A minibinder against a ComF family protein, mutation by mutation

The starting design was a 65-residue minibinder with three helices, set against a ComF family protein from Bacteroidales with its first helix lying across the target's surface. Nothing was tested at the bench: the structures and all changes in binding were computed.

Target sequence: MRTPIDMGELLSEIEVPDIGSAQLALKDIQAKREQDIFAEQKRKGWDKTVEARCDFTPRPRLTRRSGLFFLSYWQKSVYGRTLTEIKADDSMVPFFAGTMKSFISDIIGPDLSRGSWCIITTPKRRHLVKNFATRISEQIAHLLNIPFYEDVCTCRTKQRVGAIFNVQQVPDEQNIICFDDFVTTGQTLQAMLRALEPYNKNLLFFSGINNKL

Starting design: MRTKKGKLYYLFYKMANKWQLNGNDIDEDELKDEFKESFKEIFGDDDDDLAEELFEIFLELIKEE

Here is the predicted structure of the unmutated complex.
């Protein structure tokens, strides 16, 4: 039995980056911007002196950044808690993980149980203690009942510019969820893509917070 | 239960990833055929007209301006 798909409803749900075409989804962003030569100046001051925030309004989005595509569930906002406060709150780990489990399940659907899937995350900055992204990724894996591999990609110490990652182990699974808690430039995800490219895995990139307005 | 938005994002993401891994080597007609097959698989629906319209939106997403 076939369920018809409403074209108007489906198209209205698409959020597309502004790449020079008219998009209905940009109306809300434009309304904010039209208030605001003032908000543009405020945004510059905010970037200098006030840390980014998130109010956790769901805004799932497929984004192209730094030559790769990733899926995010939340957006950076002028409202809500600072990203520093969020990272410092241990209760945010299960909150991110539960939300991301549901989001990933909604995206991948039945392929998640039919295929061979695992989850990895970005390299730890200091490699001393499990960081926020690692703690979230491990819990997502638990909730999805798939393997988590820690330290698949590592970064040489001292280096952050044009980061080059080493692969310490190659997951057995053909499908890899690559998770990062916050994405700004996308350079970390791009470095993961580049490092894993020779192994011909199917890489899906997910983020909690998209740190671009 | 998978939402329509979830299915759409998965379709677009799979096809974008396939295109990106192959660079510019995939012929557009071939890419359209693969997109339509993925649409049928993901949505469980063989509405070619809808799939082709979504493909046109997909092409705009992956093309540079």
């Amino acid at each position: 039995m076939r369920t018809p798909i409403d074209m108007g409803e489906l198209l209205s749900e698409i959020e597309v980056p502004d790449i020079g075409s008219a998009q209905l989804a940009l109306k809300d962003i434009q309304a904010k911007r039209e208030q605001d030569i003032f908000a543009e100046q405020k945004r510059k001051g905010w970037d200098k002196t006030v840390e980014a925030r998130c109010d956790f309004t769901p805004r799932p989005r497929l984004t192209r950044r730094s030559g790769l595509f990733f899926l995010s569930y939340w957006q950076k906002s002028v409202y809500g808690r600072t990203l520093t406060e969020i990272k410092a709150d241990d209760s945010m780990v299960p909150f991110f993980a539960g939300t991301m489990k549901s989001f990933i399940s909604d995206i991948i659907g039945p392929d998640l149980s039919r295929g061979s899937w695992c989850i990895i995350t970005t390299p730890k900055r200091r490699h001393l203690v499990k960081n926020f992204a690692t703690r979230i990724s491990e819990q997502i894996a638990h909730l999805l009942n798939i393997p988590f591999y820690e330290d698949v990609c590592t970064c040489r110490t001292k280096q952050r510019v044009g980061a080059i990652f080493n692969v310490q182990q190659v997951p057995d699974e053909q499908n890899i969820i690559c998770f990062d808690d916050f994405v700004t430039t996308g350079q970390t995800l791009q470095a993961m893509l580049r490092a894993l490219e020779p192994y011909n895995k199917n890489l899906l990139f997910f983020s909690g917070i998209n740190n671009k307005l | 239960m998978r939402t329509k938005k979830g299915k759409l994002y998965y379709l677009f993401y799979k096809m974008a990833n396939k295109w990106q891994l192959n660079g510019n080597d995939i012929d557009e007609d071939e890419l359209k055929d693969e997109f339509k097959e993925s649409f049928k698989e993901i949505f469980g629906d063989d509405d070619d007209d809808l799939a082709e319209e979504l493909f046109e939106i997909f092409l705009e997403l992956i093309k540079e301006e």

In the binder's opening loop, R2 and T3 met the target around D106 to P110. Along helix 1, Y9, Y10, Y13 and A16 faced a largely hydrophobic surface that included target L62, F69, L71, I107, I108 and L204, while binder N17 and Q20 made hydrogen bonds. Helices 2 and 3 touched the target's N-terminal region, and binder L61 and I62 reached target F69. Each mutation was made in the binder, on the best design so far, called the current lead.

With I62V in place, the binder was predicted to bind the target about the same. Valine, one carbon smaller, kept this helix 3 position against target F69, and the hydrogen bond from the binder's backbone to target R64 survived. The starting design remained the current lead.

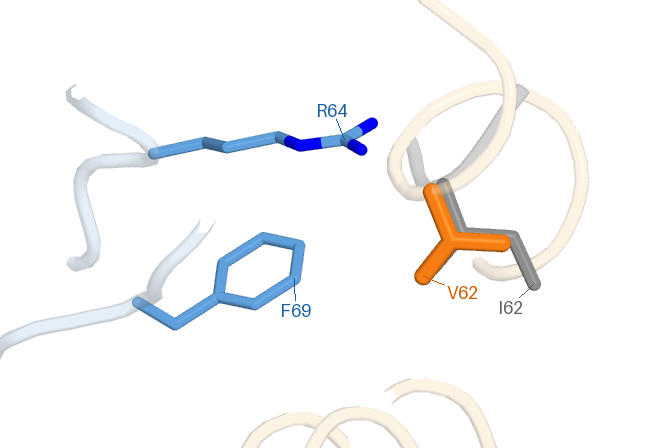
I62V is shown beside target R64 and F69, with the old side chain gray, the new one orange and target residues blue. Here and below, any dashes link polar atoms that lie close in one sampled model; the text goes by what most predictions agree on, which may be fewer bonds.

Under K5H, in helix 1, the modelled affinity did not move appreciably. Lysine had formed a salt bridge with target E15, whereas histidine rested against target L11 and E15. The pose shifted, gaining contacts with target L11 and M7 but losing others with I5 and E9. These changes may have cancelled out, and the mutation was not kept.

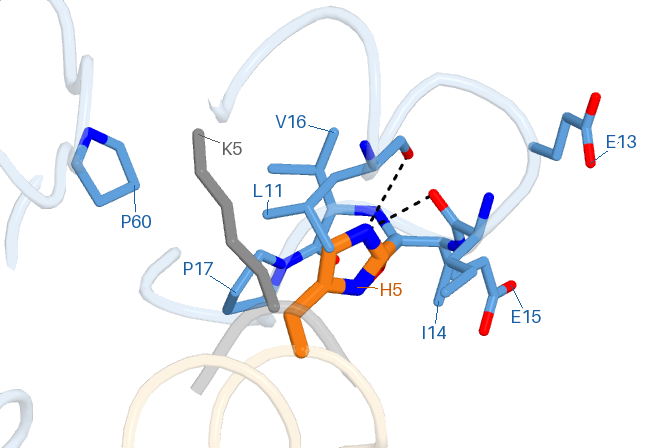
K5H is shown among target residues including L11, I14 and E15.

For M1S, predicted binding to the target was higher, and this mutant became the current lead. Either residue at the tip of the opening loop only grazed target D106, so direct contacts did not explain the gain. The binder did settle differently, bringing its L61 against target L62 and giving up contacts with target I5, M7 and E9.

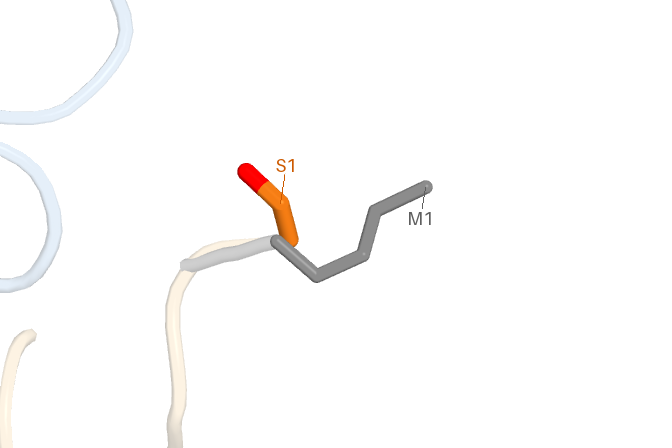
M1S is shown with no target residue near enough to draw.

E53D was a probable wash in the predictions and was set aside. In the current lead this helix 3 position had no lasting contact with the target, and shortening the acidic side chain created none.

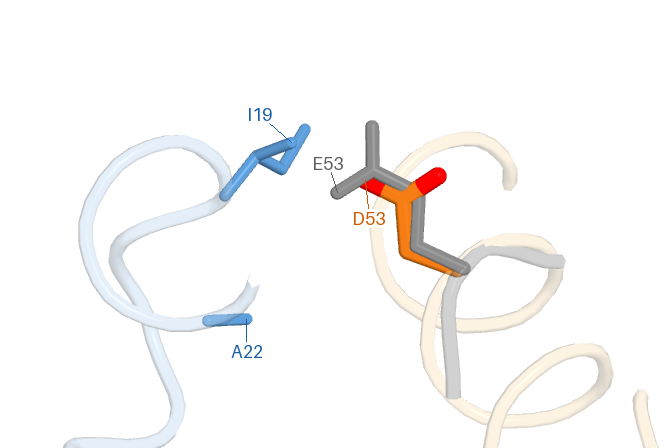
E53D is shown with target I19 and A22.

All told, the Y13N mutant was expected to bind the target far more weakly. From the middle of helix 1, tyrosine had nestled among target L62, F69, F70, L71 and L204 and hydrogen-bonded to the backbone of F69 and F205. With asparagine, the binder could not be placed reliably. A small polar side chain presumably could not fill this hydrophobic site on the target's strands, and tyrosine stayed.

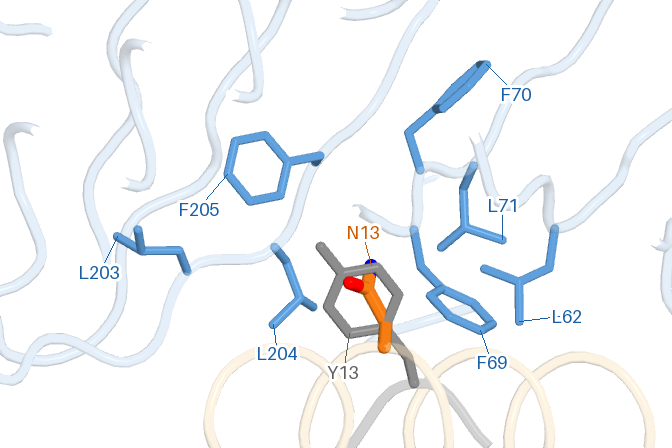
Y13N is shown with target residues including L62, F69, L71, L204 and F205.

With N17R in place, the binder was predicted to bind far better, making this the current lead. Asparagine in helix 1 had hydrogen-bonded to the backbone of target L203, while arginine only brushed target L193 and L203. Elsewhere, binder R2 gained a hydrogen bond to the backbone of target D106 and contact with P110, although binder Y13 and L61 lost some contacts. Better seating of the opening loop may have helped, but the local contacts did not account for so large a gain.

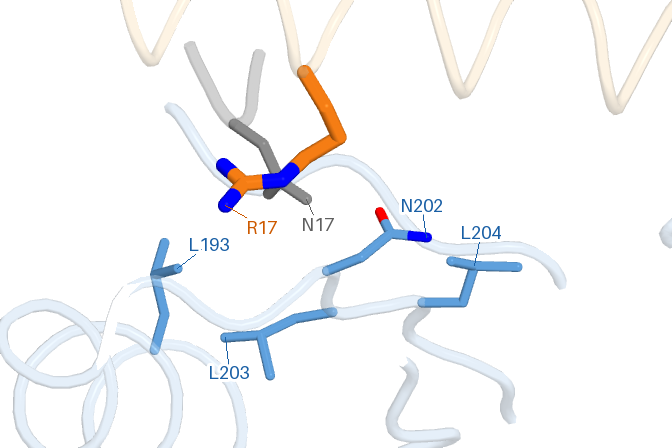
N17R is shown near target L193, N202, L203 and L204.

Under L61M, the computed affinity stayed about level. Leucine in helix 3 had by now come to lie against target V16, and methionine lay against target L62 instead. Trading one hydrophobic partner for another apparently brought little, and the current lead stood.

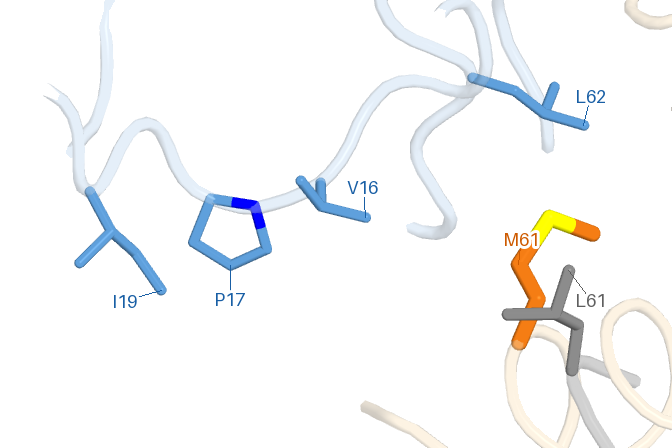
L61M is shown with target V16, P17, I19 and L62.

For L21M, predicted binding was steady. Neither side chain at this helix 1 position engaged the target consistently, and the mutation was dropped.

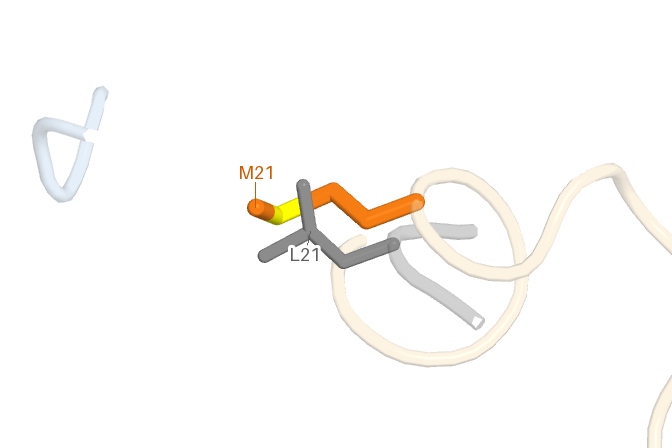
L21M is shown without target residues, none being close enough.

R2K was a probable impairment, and a large one, in the modelled binding. From the opening loop, arginine had hydrogen-bonded to the backbone of target D106, I107 and I108 and lain against G109 and P110. Lysine kept the charge but only skimmed target D106. The end of a helix exposes backbone carbonyls, and arginine's broad guanidinium group probably bridged them as lysine's amine could not. Arginine was retained.

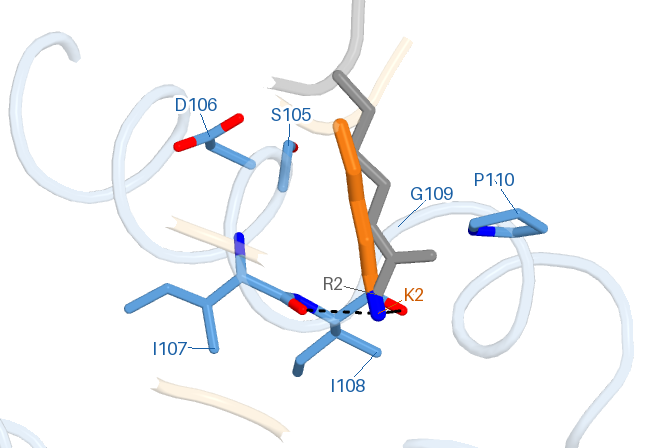
R2K is shown along the target stretch from S105 to P110.

Overall, the A16D mutant was predicted to bind more weakly and was rejected. Alanine in helix 1 had sat against target F69. Aspartate kept that contact and added a salt bridge to target R64, but the pose shifted and binder R2 lost its hydrogen bonds to the target backbone. New contacts from binder S1 and T3 apparently did not compensate. The likely lesson was that a salt bridge can cost more than it brings when it displaces an anchor elsewhere.

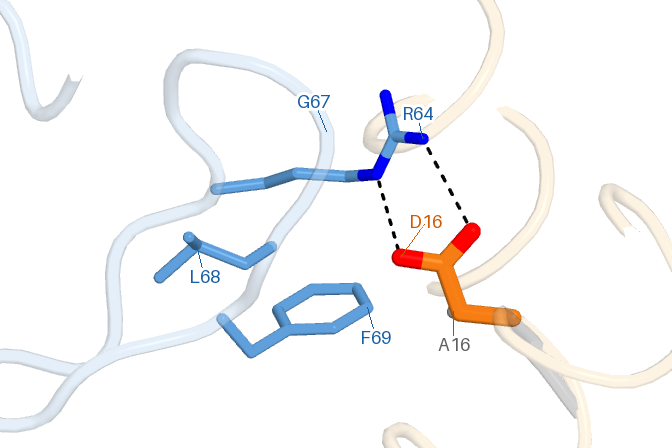
A16D is shown near target R64 and F69, with the old binder laid onto the new pose.

With L61F in place, the binder was expected to bind the target better, and this mutant became the current lead. Where leucine had touched target V16, phenylalanine lay against target L62, R64 and F69. Binder Y13 also regained target L62, and binder I57 reached target L26. Since methionine had reached target L62 without benefit, the advantage probably came from the aromatic ring covering more of the strand surface.

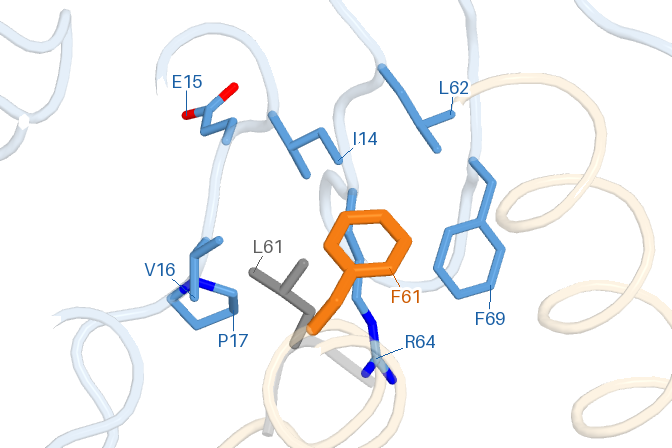
L61F is shown among target residues including V16, L62, R64 and F69.

Under Q20V, the predicted affinity moved sharply downward. Glutamine in helix 1 had both touched target F69 and hydrogen-bonded to the backbone of G67, in a target loop. Valine preserved only the F69 contact, and helix 3 lost packing against target L26 and R64. The position seemed to need glutamine's reach and polar tip, and the mutant was discarded.

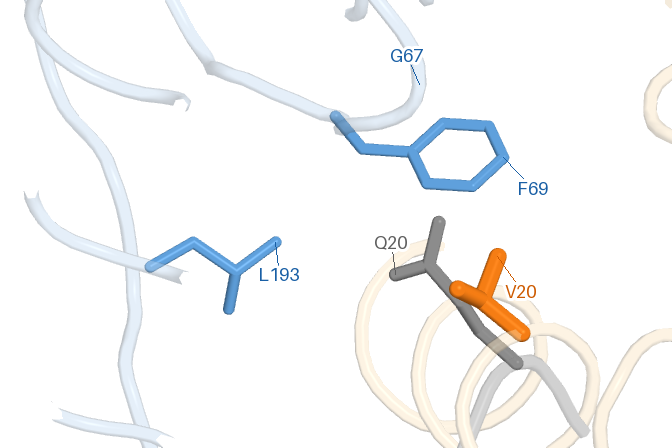
Q20V is shown with target G67, F69 and L193.

For E65D, computed binding was essentially unchanged. The binder's last residue held no stable contact in either form, and although binder K5 picked up target P60, the current lead was kept.

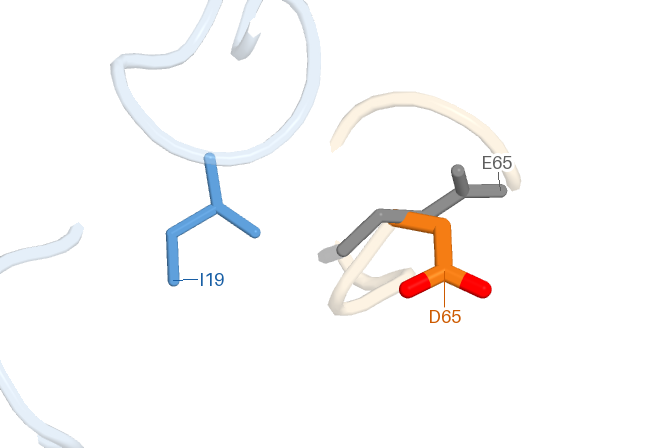
E65D is shown with target I19.

F12S came out as a probable wash in predicted binding and was not adopted. Despite its size and its place beside binder Y13, phenylalanine had made only glancing contact with target L62, and serine was similarly marginal near target M7 and L62. The ring evidently contributed little to the interface.

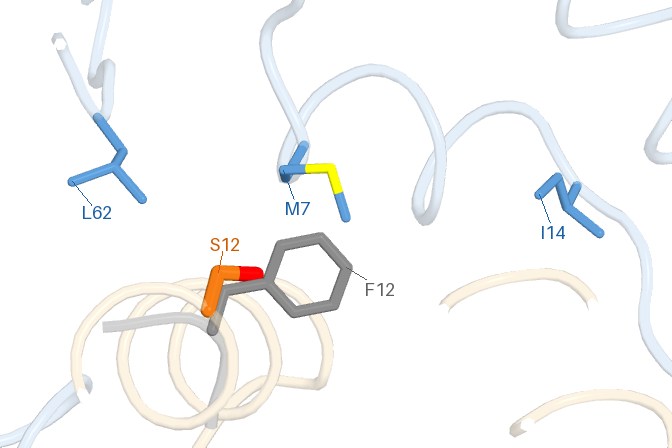
F12S is shown with target M7, I14 and L62.

All told, the E64Y mutant was modelled as binding about as well as the current lead, which it did not replace. Glutamate in the binder's tail had lightly brushed target R64. Tyrosine found target P4, but this contact between chain ends was perhaps too peripheral to matter.

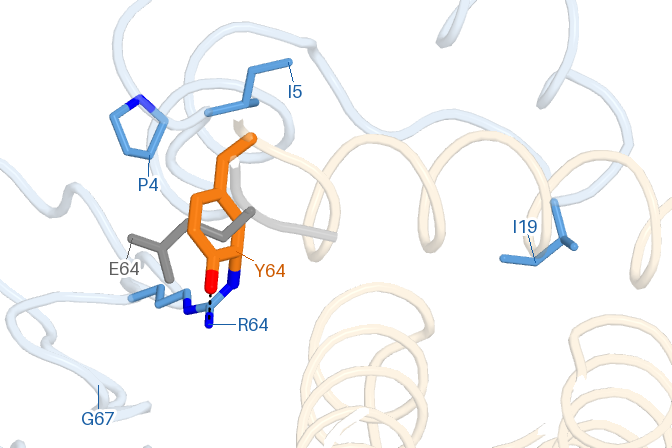
E64Y is shown with target residues including P4, I5 and R64.

With Y10D in place, the binder was predicted to bind far worse. Tyrosine in helix 1 had covered target I107 and I108 and hydrogen-bonded to D111. Aspartate retained only the I107 contact, the pose moved, and binder R2 lost part of its hold. Removing the ring and putting a negative charge near target D111 probably both hurt, and tyrosine stayed.

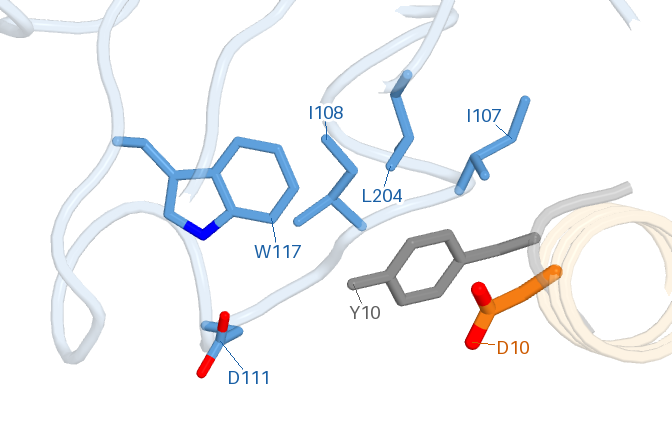
Y10D is shown with target residues including I107, I108 and D111.

Under Y13F, the computed affinity fell steeply, and the current lead stood. Phenylalanine still occupied the hydrophobic site, touching target L62, F69, L71, L204 and their neighbours. Without the hydroxyl, however, it lost the hydrogen bonds to the backbone of target L203 and F205, and the pose shifted. A new bond from binder R17 to target L203 did not rescue it. Together with Y13N, this suggested that the site needed a ring and a polar tip in one side chain.

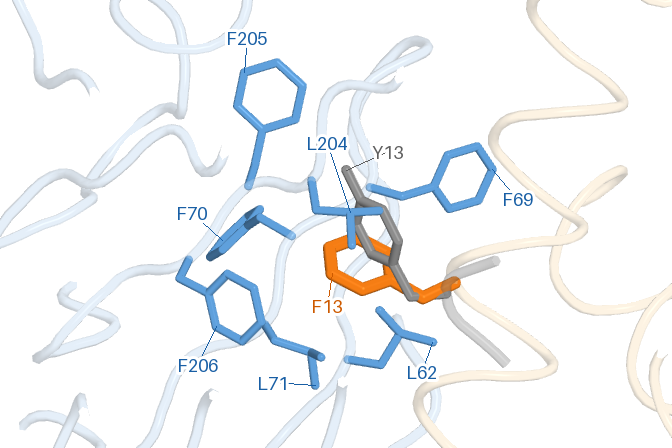
Y13F is shown with target residues including L62, F69, L71, L204 and F205.

The best design overall carried M1S, N17R and L61F. It was predicted to bind far better than the starting design, and its interface was modelled with confidence.

Final design: SRTKKGKLYYLFYKMARKWQLNGNDIDEDELKDEFKESFKEIFGDDDDDLAEELFEIFLEFIKEE

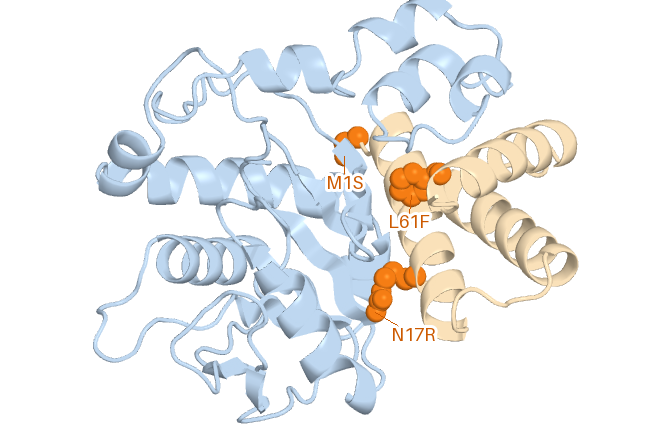
The final complex is shown with the target pale blue, the binder pale orange and the side chains changed by M1S, N17R and L61F as orange spheres.

The predictions favored a binder that covered the target's hydrophobic strands while hydrogen-bonding to nearby backbone. On the binder, that meant arginine at position 2 for the target helix end at D106 to I108, tyrosine at 10 for target I107, I108 and D111, tyrosine at 13 for the site around target F69 and L204, and glutamine at 20 for target G67. Beside target F69, they preferred a small alanine at binder position 16 and an aromatic ring at 61. They also favored serine at 1 and arginine at 17, for reasons the contacts left unclear. Binder T3 and Y9 sat in the interface but were never varied, while the substitutions tried at 5, 12, 21, 53, 62, 64 and 65 made little difference. The changes to avoid, by these predictions, were aspartate at 10 or 16 and any loss of the side-chain hydrogen bonds from positions 2, 13 and 20, even through swaps as mild as arginine to lysine or tyrosine to phenylalanine.